Designing a minibinder against ribonuclease VapC1

Target, ribonuclease VapC1 from Deinococci: MNLLVDTNIIGYAYNEHSLWGVYQPLLEGHQLLVAAQTVAELRFGALVKNWGERRLRRLEVLLSRCTVVHTDDEICTAWARVRSEALIKGRPISAGDAWIAATARALEIPLVTHNRRDFEFLEGLILISRGG

Starting binder, 84 residues: MKLSELFAGQEERRREMAARLRANGFDDLADYLESPDGDVDEFIRRLRQVGRQETDPAGREALRQVRQSMGDAMEAAFEAAAAQ

The site combines hydrophobic residues, including the target's Met1, Leu3, Leu26, Pro110, Ile126 and Ile128, with charged ones, including its Glu108, Glu123 and Arg130. The binder meets it mainly through helices 4 and 5. Every structure and binding outcome here comes from computation, and none from experiment.

Each variant is built on and compared with the template, meaning the best design so far. All mutations are in the binder, and residues belong to the binder unless attributed to the target.

1. What happens with p.Met70Ser, p.Met74Glu and p.Glu75Gln? The calculation strongly disfavors this variant and finds no reliable pose. In the template, these helix 5 residues cover much of the site: Met70 touches target Ile126, Met74 lies against target Met1, Pro110 and Ile128, and Glu75 pairs with target Arg130. Putting a charge among hydrophobic groups is probably costly, though the mutations cannot be judged separately.

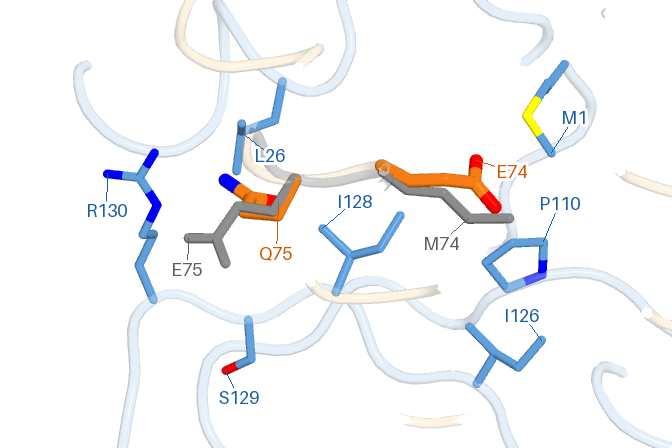
Mutations p.Glu75Gln and p.Met74Glu overlaid on the template's pose near target Met1, Ile128 and Arg130, with old side chains gray, new ones orange and target residues blue. The close-ups each come from a single predicted structure, whose polar contacts are dashed; the text goes by what most predictions agree on, which may be fewer bonds.

2. How do p.Glu75Val, p.Phe78His and p.Glu79Gln fare together? They bring a large predicted loss, with no dependable placement of the binder. Phe78 had nestled among the target's Met1, Leu3, Leu26, His30 and Ile128, a setting that may suit polar histidine poorly. Both glutamates that paired with target Arg130 also disappear, so the cause is unresolved.

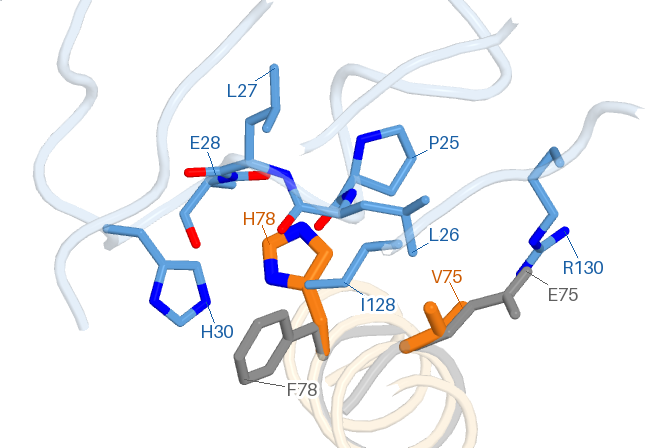
Mutations p.Phe78His and p.Glu75Val overlaid on the template's pose, with target Leu26, His30, Ile128 and Arg130.

3. What does p.Arg48Ala do? It is strongly favored by the calculation and becomes the template. Arg48, on helix 4, formed a salt bridge with target Glu108. Alanine still touches that glutamate, and Arg52, a turn further along, takes over the bridge. Shortening the side chain may relieve crowding while leaving the target's charge with a partner.

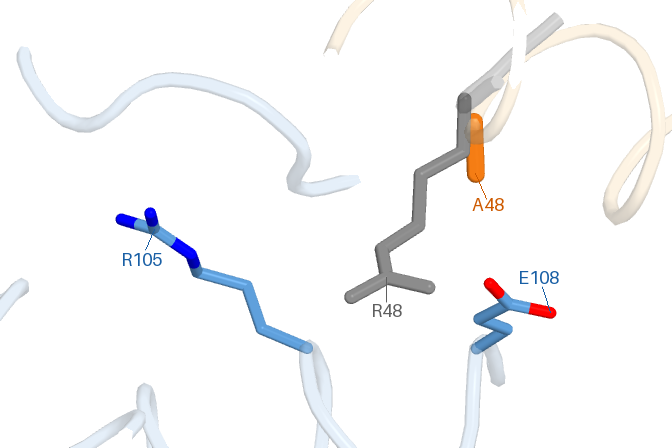
Mutation p.Arg48Ala beside target Arg105 and Glu108.

4. What follows from p.Arg45His? A predicted gain follows, and the mutation is carried forward. Arg45, also on helix 4, only grazed target Glu108, whereas histidine rests against it and forms a hydrogen bond. The compact ring seems better placed than the long arginine to meet this carboxylate. Elsewhere, Glu75 loses contact with target Ile128.

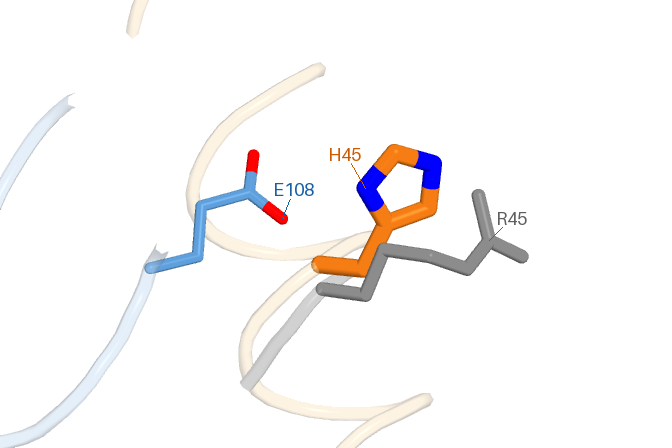
Mutation p.Arg45His beside target Glu108.

5. How does the calculation treat p.Asp41Thr, p.Arg52Val and p.Glu75Met? It disfavors the combination. Thr41 loses aspartate's faint contact with target Met1, Val52 gives up the bridge to target Glu108, and Ala48 no longer touches that glutamate. Met75 trades its salt bridge for wider packing across target Leu26, Ile128, Ser129 and Arg130. The added packing apparently fails to offset the losses, though no single mutation can be blamed.

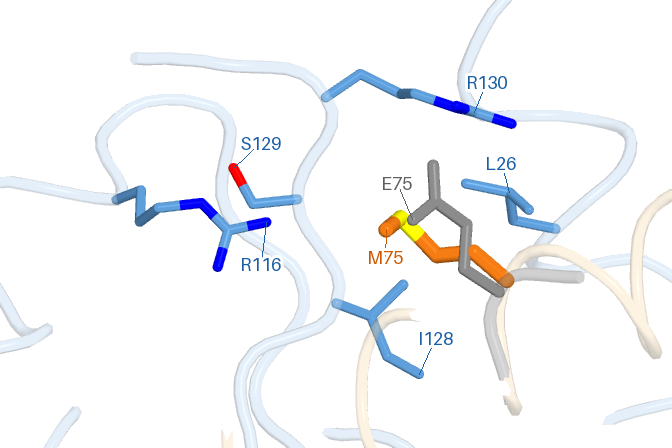
Mutation p.Glu75Met among target Leu26, Ile128, Ser129 and Arg130.

6. Does p.Arg64Lys make a difference? Predicted binding is essentially unchanged, so the template stays. Arg64, on helix 5, had no consistent partner, and lysine merely brushes target Glu120 and Phe121. Exchanging one positive side chain for another seems to matter little at this fringe of the site.

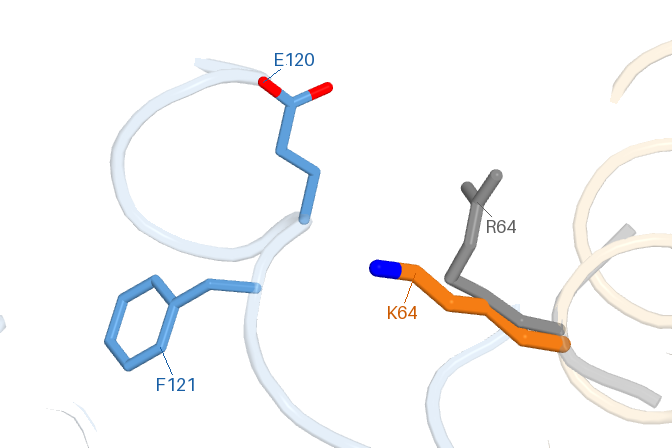
Mutation p.Arg64Lys near target Glu120 and Phe121.

7. What is the effect of p.Glu75Asp? The result is a predicted loss. Aspartate keeps the salt bridge to target Arg130 but, being one carbon shorter, no longer reaches target Leu26. This suggests that nonpolar contact matters at position 75 and that charge alone is insufficient.

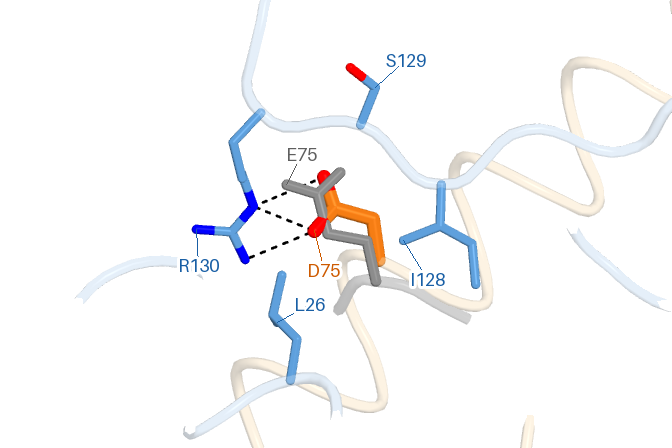
Mutation p.Glu75Asp with target Leu26, Ile128 and Arg130.

8. Where do p.Met1Lys, p.Met70Ile and p.Glu79Trp lead? They lead to a large predicted loss and an uncertain pose. The binder's Met1, in a loop, had touched the target's Met1, while Met70 met target Ile126 and Glu79 paired with target Arg130. A new charge, a branched side chain and a bulky ring could each disturb those contacts.

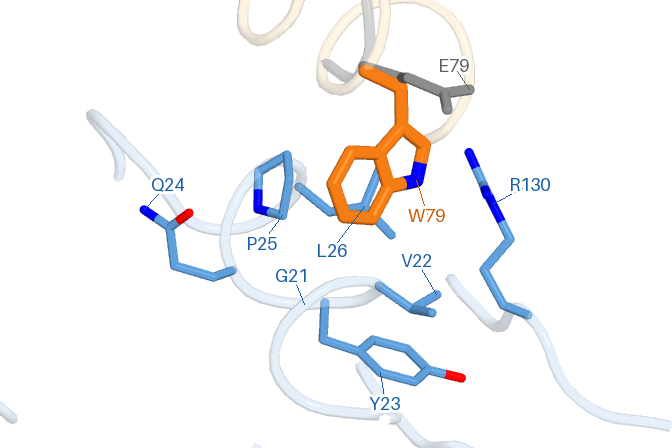
Mutation p.Glu79Trp overlaid on the template's pose near target Pro25, Leu26 and Arg130.

9. What comes of p.Phe78Leu? This variant is disfavored by the calculation. Leucine retains the target's Met1, Leu26, His30 and Ile128 but falls short of its Leu3, so it probably underfills the space the ring occupied. Val40 also loses target Met1, and Glu75 shifts from target Leu26 to Ile128.

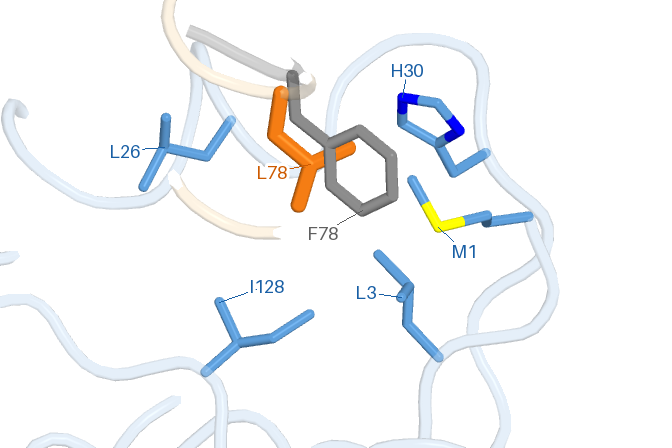
Mutation p.Phe78Leu among target Met1, Leu3, Leu26, His30 and Ile128.

10. How do p.His45Leu, p.Arg67Asn and p.Glu79Asp compare with the template? The predicted loss is large. Leucine cannot make histidine's hydrogen bond to target Glu108. Asn67, on helix 5, touches target Leu125 and Ile126 but loses arginine's bridge to target Glu123, while Asp79 keeps its bridge to target Arg130. Met1 and Val40 both leave the target's Met1. New contacts from Arg64 to target Glu120 and Phe121 apparently do not compensate.

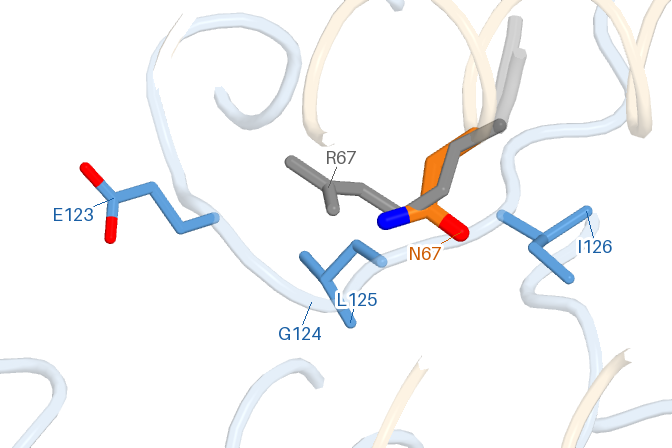
Mutation p.Arg67Asn beside target Glu123, Gly124, Leu125 and Ile126.

11. What about p.His45Asn, p.Phe78Gly and p.Glu79Trp? This set is heavily disfavored by the calculation, which cannot settle on a pose. Glycine removes the ring that lay among target Leu3, Leu26 and their neighbors, and it also tends to weaken helices. That is a plausible cause, but the residues bonding to target Glu108 and Arg130 change too.

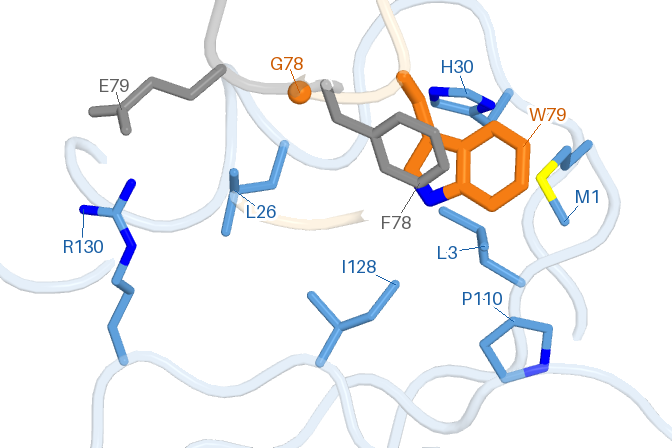
Mutations p.Phe78Gly and p.Glu79Trp overlaid on the template's pose, with target Leu3, Leu26, Ile128 and Arg130.

12. What results from p.Asp41Ser, p.Met70Ser and p.Glu79Gln? Together they give a predicted loss. Ser41 drops the light contact with target Met1. Ser70 still touches target Ile126, now joined by Met74, but offers less nonpolar surface than methionine. Gln79 gains target Leu26 and replaces the salt bridge to target Arg130 with a hydrogen bond. Thinner packing and the missing charge may both contribute.

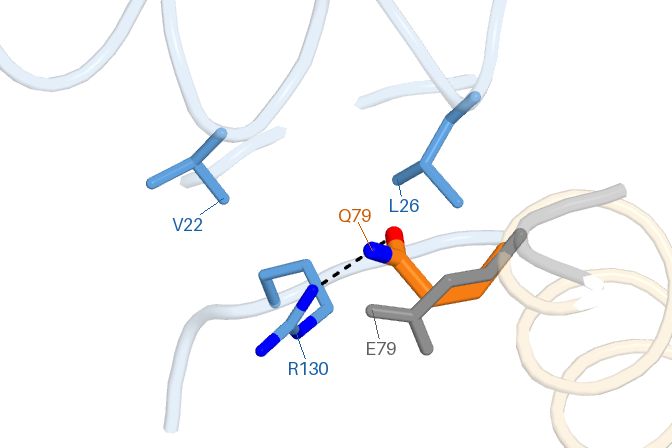
Mutation p.Glu79Gln near target Val22, Leu26 and Arg130.

13. How are p.Glu75Thr, p.Phe78Ile and p.Ala82Trp received? The calculation strongly disfavors them, and no trustworthy pose emerges. Threonine cannot keep the salt bridge to target Arg130, isoleucine replaces the broad ring with a branched chain, and tryptophan adds bulk where alanine touched target Pro25. Any of these could upset the fit of helix 5.

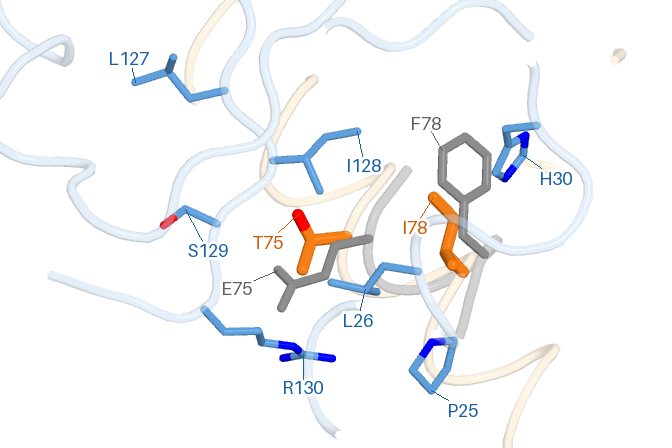
Mutations p.Phe78Ile and p.Glu75Thr with target Pro25, Leu26, Ile128 and Arg130.

14. What does p.Met70Arg do on its own? It causes a large predicted loss, leaving the pose undetermined. Methionine had packed against target Ile126, and arginine brings a longer, charged group to that hydrophobic contact. Since serine allowed a pose in variant 12, added bulk or charge may be more disruptive here than lost surface.

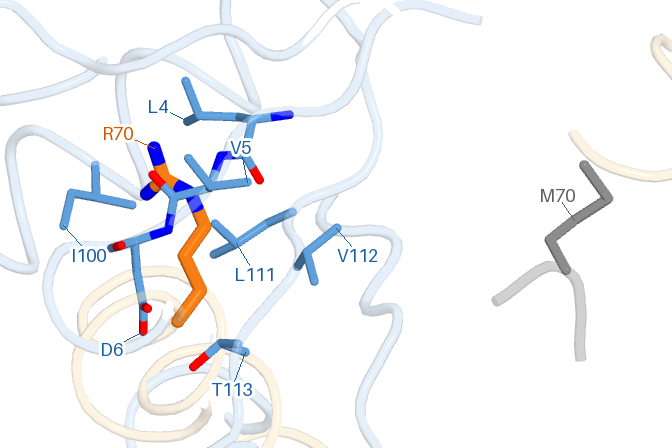
Mutation p.Met70Arg overlaid on the template's pose, with target Leu4, Ile100 and Leu111 among the residues drawn.

15. And p.Phe78Tyr? The calculation disfavors it. Tyrosine touches the same target residues as phenylalanine, so local contacts do not explain the result. Further away, the binder's Met1 loses the target's Met1, and Arg67 loses its bridge to target Glu123. The extra hydroxyl may sit awkwardly in this mostly nonpolar patch and nudge the binder.

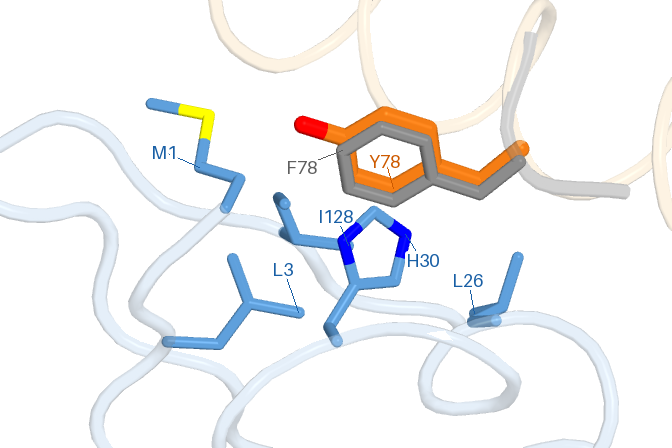
Mutation p.Phe78Tyr among target Met1, Leu3, Leu26, His30 and Ile128.

16. What is the outcome of p.Arg52Lys, p.Arg64Lys and p.Glu75Val? The variant shows a predicted gain, and all three mutations enter the template. Lys52 only skims target Glu108, losing arginine's bridge, and Lys64 brushes target Glu120 and Phe121. Val75 gives up its bridge but packs against target Ile128 and Arg130, while Glu79 picks up target Leu26. Better nonpolar fit may explain the gain. Still, p.Arg64Lys is the only one tested alone, when it was neutral, so credit cannot be assigned.

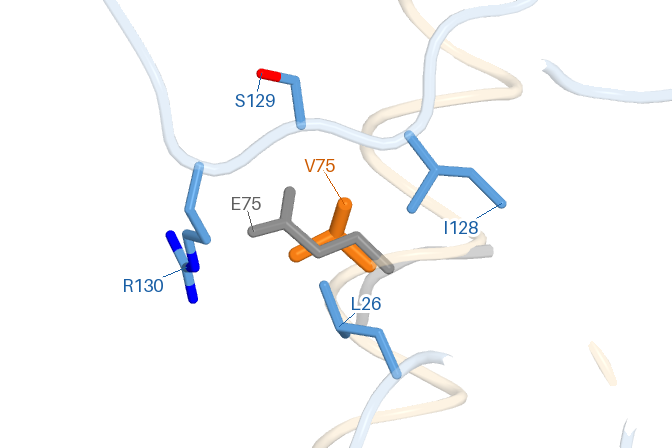
Mutation p.Glu75Val with target Leu26, Ile128 and Arg130.

17. How does p.Val40Arg fare? A large predicted loss results. On helix 4, arginine touches the target's Met1 as valine did, but the binder's Met1 loses that partner and Val75 loses target Arg130. Although Glu79 adds packing with target Arg130, the long, charged side chain seems to disturb a contact suited to something small and hydrophobic.

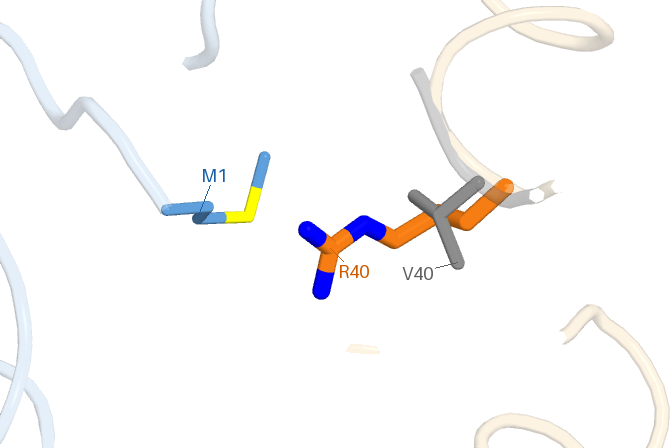
Mutation p.Val40Arg beside target Met1.

18. What happens with p.Met74Gln? It is strongly disfavored by the calculation, with no credible pose. Met74 lay among the target's Met1, Pro110, Ile126 and Ile128. Glutamine is similar in length but ends in a polar amide, which suggests that this position needs hydrophobic character. That also fits the result with glutamate in variant 1.

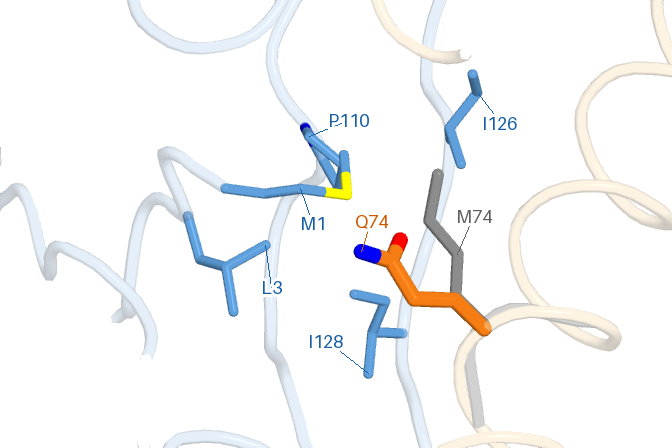
Mutation p.Met74Gln overlaid on the template's pose among target Met1, Pro110, Ile126 and Ile128.

The best design overall is variant 16, carrying p.Arg45His, p.Arg48Ala, p.Arg52Lys, p.Arg64Lys and p.Glu75Val. It has a confidently modelled interface and a large predicted gain over the start.

Final binder: MKLSELFAGQEERRREMAARLRANGFDDLADYLESPDGDVDEFIHRLAQVGKQETDPAGREALKQVRQSMGDAMVAAFEAAAAQ

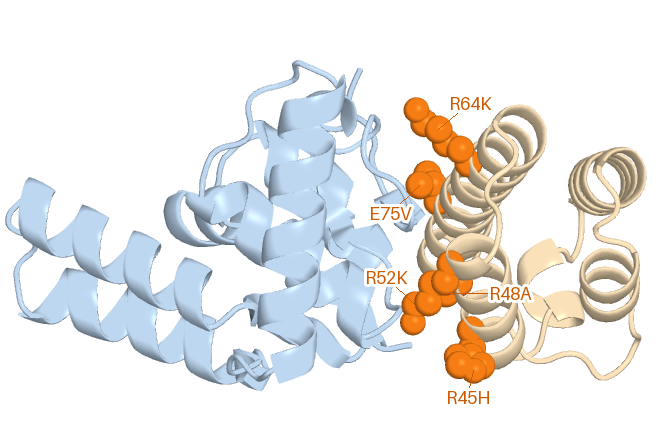
The whole final complex, with the target pale blue, the binder pale orange and side chains that differ from the start as orange spheres.

The predictions favor a hydrophobic core on helix 5: Met70 against target Ile126, Met74 among target Met1, Pro110, Ile126 and Ile128, and Phe78 reaching target Leu3, Leu26 and His30. Val40 and Ile44 support it from helix 4. Position 75 can be valine, at least alongside Lys52 and Lys64.

Around target Glu108, the calculation prefers a hydrogen-bonding histidine at 45 and a small alanine at 48. The final model also pairs Arg60 and Arg67 with target Glu123, Asp72 with target Arg116, and Glu79 with target Arg130, although none of these was tested alone. The predictions argue against arginine at 40 or 70, polar side chains at 74, aspartate at 75, and even close substitutes for phenylalanine at 78.